The target is a nickel transporter from Alphaproteobacteria, or possibly one domain of it. The site combines the start of its chain, a helix and the loop that follows, and helices and loops near its C-terminus.

Target sequence: MEVILAIDLKAGVMVKAYAGFRLNYKPFKSSLYDYQNPCNFIKKVLINFPLTKVYIADLDSIQKNGSNLKIVINLLKKFPNLVFLIDCGFDYPISVKKYTKRLNDQNVKNFRIILGTESLKNFNLHNFDFKRNFYLSVDFNGRESRWLEKFKRYNFRVNLILMFLKNTGGRGIDYDCIKSLRHLIRKHNVYYAGGVKYWNQLRSLERYGFYGAIVLSLLVKKIQGTN

The binder is a 78-residue minibinder that meets this surface with an N-terminal loop and two helices.

Starting sequence: MRRLFRFRFRDRRFARLFERFRRKALRAARRLRSGRASGREARRLRRRYRRYFLAALEVLTLDEELEALEERYRRRRQ

Computed backbone of the complex, before any changes:
Amino acid sequence: MEVILAIDLKAGVMVKAYAGFRLNYKPFKSSLYDYQNPCNFIKKVLINFPLTKVYIADLDSIQKNGSNLKIVINLLKKFPNLVFLIDCGFDYPISVKKYTKRLNDQNVKNFRIILGTESLKNFNLHNFDFKRNFYLSVDFNGRESRWLEKFKRYNFRVNLILMFLKNTGGRGIDYDCIKSLRHLIRKHNVYYAGGVKYWNQLRSLERYGFYGAIVLSLLVKKIQGTN
Amino acid sequence: MRRLFRFRFRDRRFARLFERFRRKALRAARRLRSGRASGREARRLRRRYRRYFLAALEVLTLDEELEALEERYRRRRQ
């Protein structure tokens, strides 16, 4: 199983969702972690976890309120041994081409593009020049997702992120929904995101056949003491 | 500084197992990032990375389950 660190960026700092609502992002504070500096944060997580990938949501780009491109470039340069999965709210192939050109002009190659169903306005994956090196993110605001029906028509294995948005605020894993998605989990490289709070939940996801999970809380969990 | 961010286990055997598996996963990841591995070797290194990373996570899971079991035992004694 592959574990990926989740980072949400807004106004130059890391943020965390509260109560499962995206509009309620606030800077996350800890005595052990400097969430104002994403570089230092990643370094500290790597002390315990030999991660190979980091997930980035640029919330300013997604919400059309600006960009964190300079921070993203700095992270790619600082961690050449990590692959960054980047969601900037891409809608059309030209948006992706423009973004990747800016990264290539900075001579950084350690990234993959995330195409999110909430942002895409052209859902024909053949129009994107990735040769299967992209990640498709499917958002669940409940149990229903009409996007999966459109996706069934593609006959190649993809990297698929199942994003359970209502579970990010600590509501836990919807195992009944996961059971209904078993055919996708077997066919594709499927990553679970949303509501992972305990290590035994990660074990359960692995047993269901998930290729990986995208997490934050587990990787910054307080070091277990005598309490 | 690095000691501050290490996981602390109640059982030293868990700490040793976690560190051993973590190091093996890290070694495989470093060999992959070197760019010298290709084709079949790169696939073997990815499998080795995933295997040892999963083993390290299993140590964390067992520690979590042991803590939950001990808490349940304390409640039953009351």

All structures and outcomes here are computed, so each statement about binding is a prediction from a modeled interface, not a measurement.

## Candidate 1: F7I

In the F7I variant, the predicted interaction with the target is strengthened. This binder loop residue keeps its backbone hydrogen bond to target Asn48 and its packing against Asn48 and Phe49, and now also reaches target Lys222. The branched aliphatic side chain may simply fit this space better than a ring. This becomes the running best.

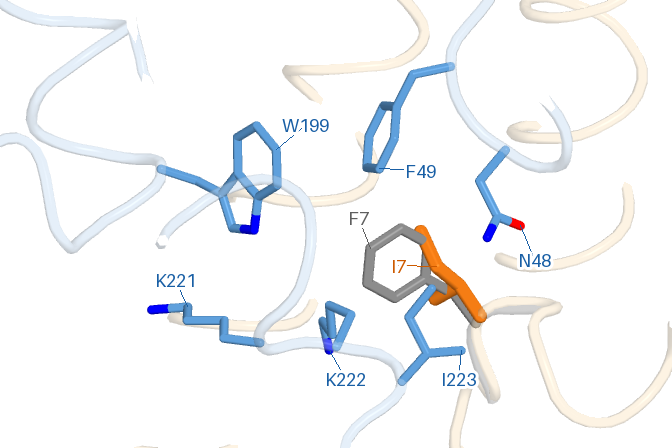
F7I near target Asn48, Phe49 and Lys222, with the old side chain gray, the new one orange and target residues blue. Throughout, dashed lines are the polar contacts of just the one model drawn; the text follows the consensus of the predictions, so the two can differ.

## Candidate 2: L4P

With L4P, predicted binding is essentially untouched. The binder's leucine only grazes target Leu32 and Ile223, and proline only grazes Ile47, so this loop position seems to contribute little. Binder Arg6 gains a hydrogen bond to the target's Ile47 backbone without evident benefit. The swap is not kept.

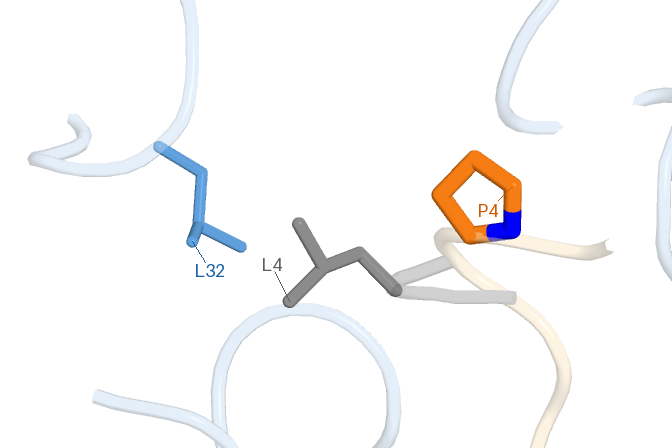
L4P beside target Leu32.

## Candidate 3: R50T

For R50T, the computed verdict is destabilizing for binding. Arginine, on the binder's second helix, lies against target Met1 and Tyr211 and hydrogen-bonds to the Tyr211 backbone. Threonine reaches only Met1, bonding to its backbone. Binder Thr61 also loses its hydrogen bond to target Trp199 and its contact with Asn200, so the cost may not be purely local. Arginine stays.

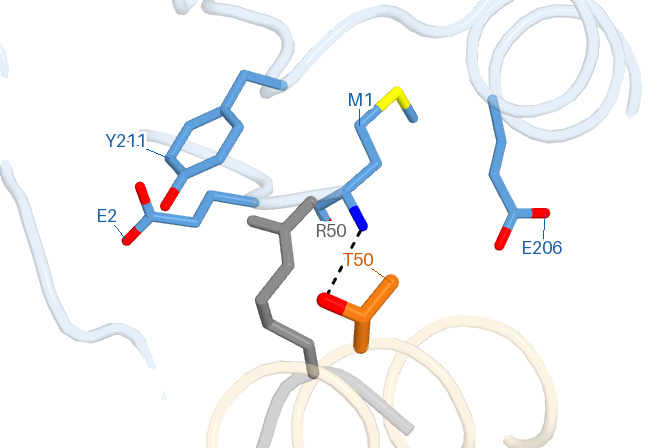
R50T with target Met1, Glu2, Glu206 and Tyr211.

## Candidate 4: R6F+I7V+L26I+R50E

Against the target, R6F+I7V+L26I+R50E is predicted to perform worse than the running best. Binder Val7 and Ile26 keep their predecessors' partners, and Phe6 settles against target Ile47. Binder Glu50 loses target Tyr211 and sits against Met1 and Glu2, where like charges could repel. That is a plausible cause, but no swap is isolated, and none is kept.

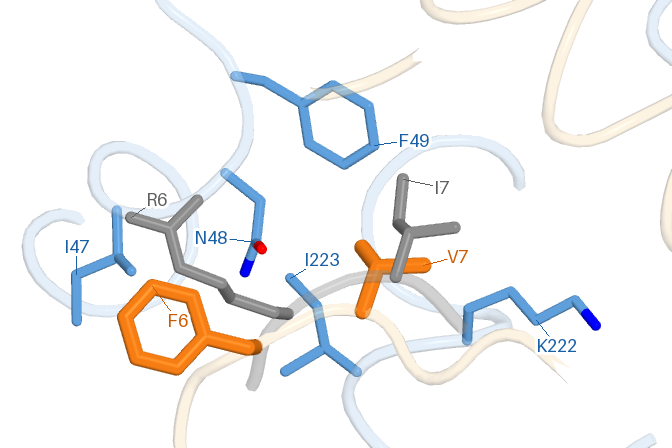
I7V and R6F near target Ile47, Asn48, Phe49 and Lys222.

## Candidate 5: F5Y+L54M+E58D+T61A

The expected effect of F5Y+L54M+E58D+T61A is stronger binding. In the binder's loop, Tyr5 keeps target Lys44, Ile47 and Asn48 while giving up Leu32. On the second helix, Met54 trades target Glu206 for Met1, Leu202 and Arg203, and Asp58 preserves the salt bridge to Arg203. Binder Ala61 still touches target Trp199 and Asn200, though threonine's hydrogen bond is gone.

A flexible methionine finding more nonpolar company could explain the gain, but the credit belongs to the group. All four swaps join F7I in the running best.

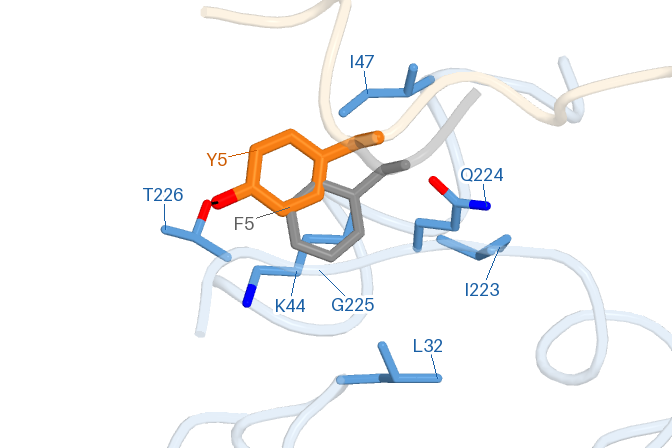
F5Y with target Leu32, Lys44, Ile47 and Ile223 through Thr226.

## Candidate 6: R50Q

Relative to the running best, R50Q seems to leave modeled complex formation unaffected. Glutamine touches target Met1 and Glu2 and gives up Tyr211, which suggests that the Tyr211 contact is dispensable in this background. The running best keeps arginine.

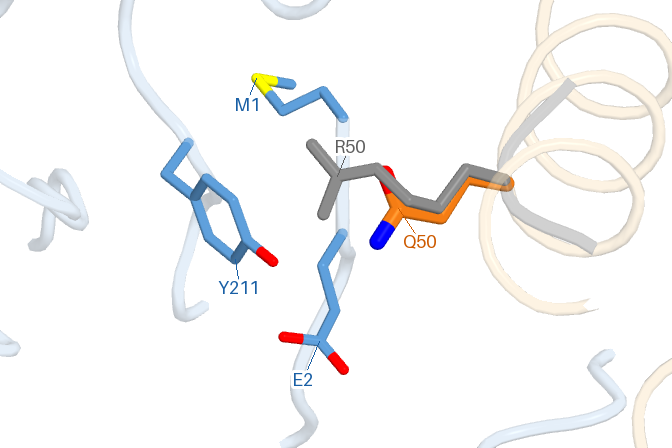
R50Q with target Met1, Glu2 and Tyr211.

## Candidate 7: R8K+R22H+L60T+E64D

In the R8K+R22H+L60T+E64D variant, the predicted interaction is weakened. Binder position 8 has no lasting target contact either way, while His22 on the first helix trades target Asn48 for Phe49.

On the second helix, Leu60 covers target Phe49 and Trp199, and binder Glu64 engages target Tyr198, Trp199 and Lys221. Their shorter replacements both turn to target Lys222 instead. Uncovering the aromatic patch is a likely cost, though the swaps cannot be separated. All are dropped.

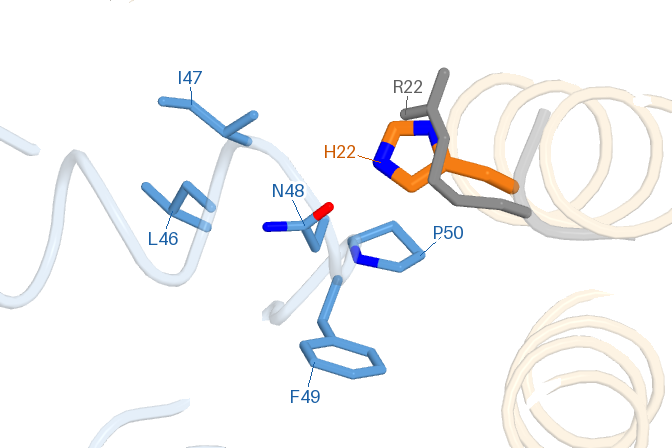
R22H beside target Leu46 through Pro50.

## Candidate 8: Y5L+R6K+R22K+L60W

With Y5L+R6K+R22K+L60W, binding is expected to be compromised. Binder Leu5 retains the backbone hydrogen bond to target Asn48 but loses the ring's packing against Lys44 and Ile47. Binder Trp60 exchanges target Trp199 for Lys222, while both lysines keep the arginines' packing partners. Either packing loss could matter, and the running best is unchanged.

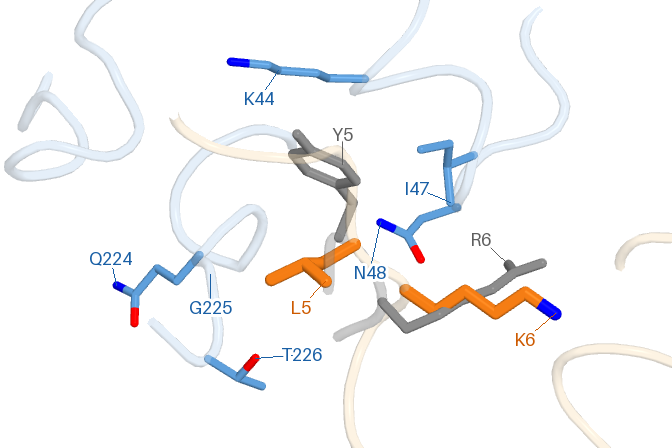
Y5L and R6K near target Lys44, Ile47 and Asn48.

## Candidate 9: E67Y

The computed verdict on E67Y is neutral for binding. Glutamate on the binder's second helix just brushes target Lys222, and tyrosine just brushes Asn227. The position appears too peripheral for either charge or ring to matter, and the swap is left behind.

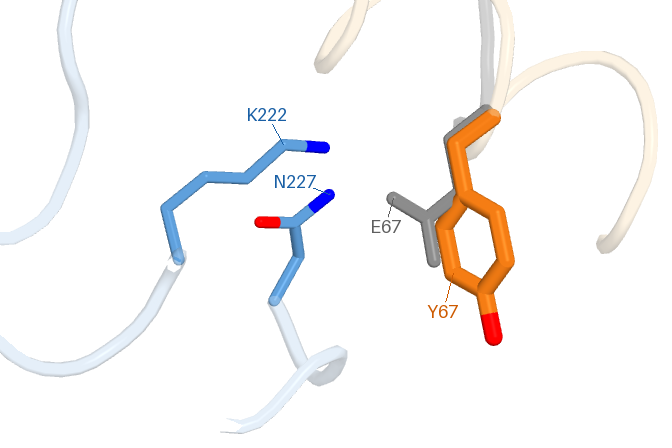
E67Y with target Lys222 and Asn227.

## Candidate 10: R22E

R22E is predicted to perform worse against the target than the running best. The binder's arginine lies across target Asn48 and Pro50, where a helix gives way to a loop, while glutamate keeps only Pro50. Shorter reach may be responsible, and backbone carbonyls at a helix end generally suit a positive neighbor better than a negative one. Arginine stays.

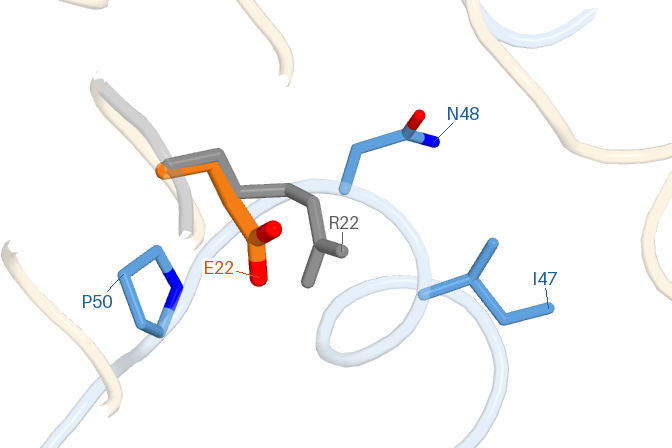
R22E with target Ile47, Asn48 and Pro50.

## Candidate 11: F18S

The expected effect of F18S is weaker binding. Phenylalanine on the binder's first helix rests against target Asn48, whereas serine makes no lasting target contact. The small polar side chain presumably leaves that space unfilled, and it is not adopted.

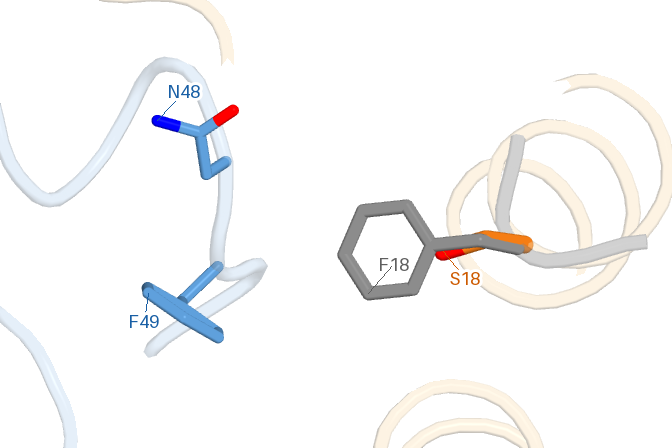
F18S with target Asn48 and Phe49.

## Candidate 12: Y49L+M54L+L57E+E65Y

Relative to the running best, Y49L+M54L+L57E+E65Y is predicted to strongly disfavor complex formation. The variant cannot be placed reliably on the target, so only the old contacts offer clues.

Binder Tyr49 hydrogen-bonds to the backbone of target Pro50 and Thr52, which a leucine side chain cannot do. Binder Leu57 sits against target Phe49 and Trp199, probably a poor place for a charge. The swaps also disturb Met54 and Glu65, the binder's partner for target Asn200. No single swap can be blamed, and none carries forward.

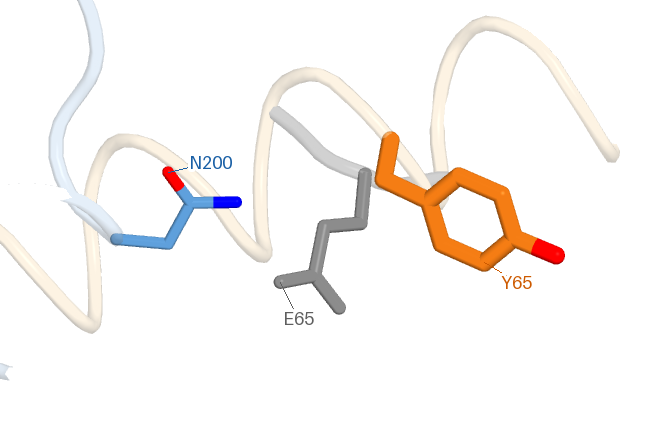
E65Y near target Asn200, with the variant laid onto the earlier design's pose.

## Candidate 13: L60F

In the L60F variant, the modeled interaction is weakened. Phenylalanine keeps target Phe49 and Trp199 and adds Lys222, while binder Glu64 loses its contact with target Tyr198. The contacts do not clearly explain the result, although the larger ring may displace its neighbor. Leucine stays.

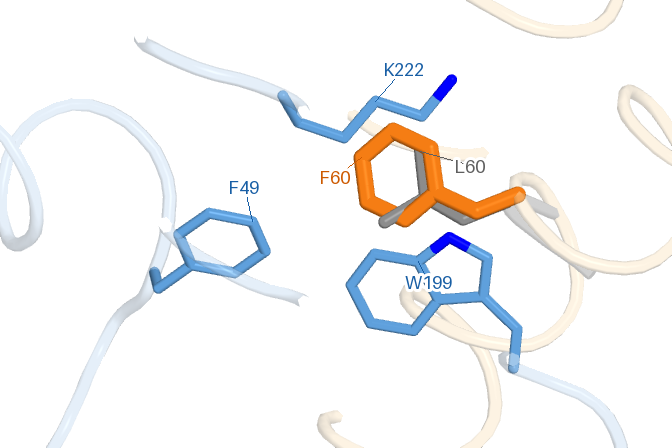
L60F with target Phe49, Trp199 and Lys222.

## Candidate 14: R22L

With R22L, predicted binding is severely compromised. Like glutamate, leucine keeps target Pro50 and loses Asn48. Binder Phe18 also comes away from Asn48, and binder Asp63 loses its salt bridge to target Lys222. Since an uncharged replacement also does poorly, repulsion alone cannot explain this position, and arginine's length and polar tip probably matter. The swap is dropped.

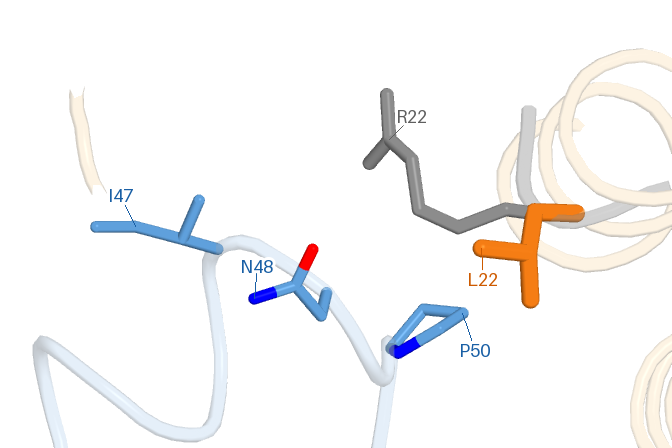
R22L with target Ile47, Asn48 and Pro50.

## Candidate 15: R50T

On the present running best, the computed verdict for R50T is neutral. Threonine again keeps target Met1 and loses Tyr211, yet the penalty seen in candidate 3 is absent. The backgrounds differ by the swaps of candidate 5. Perhaps binder Met54 now helps hold target Met1, or perhaps it matters that binder Ala61 has no side-chain hydrogen bond to lose. Arginine is retained.

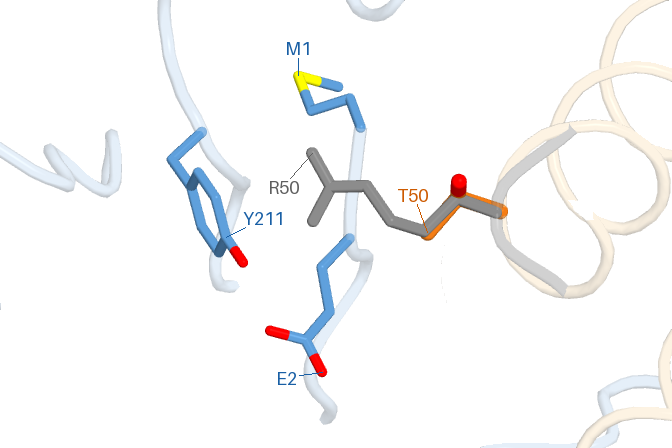
R50T with target Met1, Glu2 and Tyr211.

## Candidate 16: F53R

F53R is predicted to perform far worse than the running best. Phenylalanine on the binder's second helix nestles among target Val3, Phe49, Pro50 and Leu51. Of these, arginine keeps only Leu51, turning toward Glu2 and the Met1 backbone. Its new hydrogen bond apparently cannot repay the loss of a ring in a nonpolar pocket, and phenylalanine stays.

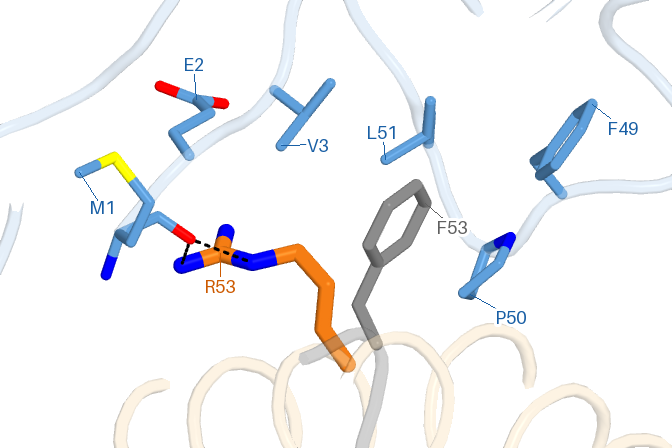
F53R with target Met1, Glu2, Val3, Phe49, Pro50 and Leu51.

## What the predictions favor

The overall best is candidate 5, carrying F5Y+F7I+L54M+E58D+T61A. It has a confidently modeled interface and is predicted to bind far better than the start.

Final sequence: MRRLYRIRFRDRRFARLFERFRRKALRAARRLRSGRASGREARRLRRRYRRYFMAALDVLALDEELEALEERYRRRRQ

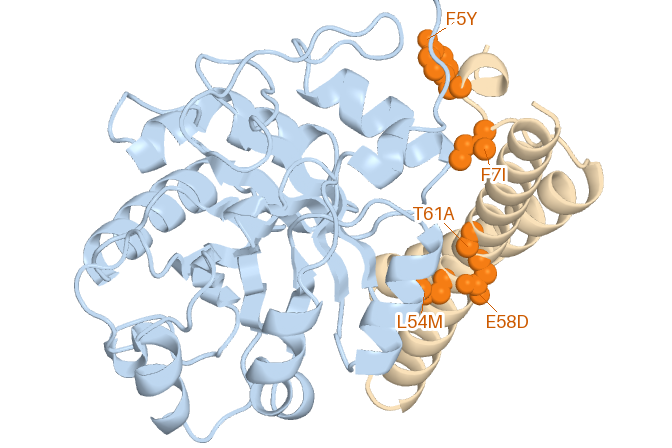
The final complex, with the target pale blue, the binder pale orange and side chains that differ from the start as orange spheres.

The predictions favor a nonpolar center on the binder's second helix: Phe53 in the pocket by target Val3 and Leu51, with binder Leu57 and Leu60 over target Phe49 and Trp199. Size seems to matter, since leucine beats phenylalanine at 60. Around target Asn48, they favor binder Ile7, a bulky Phe18 and a long, positive Arg22.

Evidence from grouped swaps is less certain, and that includes Leu57. It also points to a ring at binder position 5, Tyr49 for hydrogen bonds to the target backbone, the Met54, Asp58 and Ala61 combination, and Glu64 reaching target Trp199 and Lys221. Binder positions 4 and 67 tolerate the swaps tried, as does 50 with glutamine or threonine in the final background.

The predictions argue against putting charge in the nonpolar center, shrinking binder Phe18, or replacing Arg22 with an acidic or nonpolar side chain.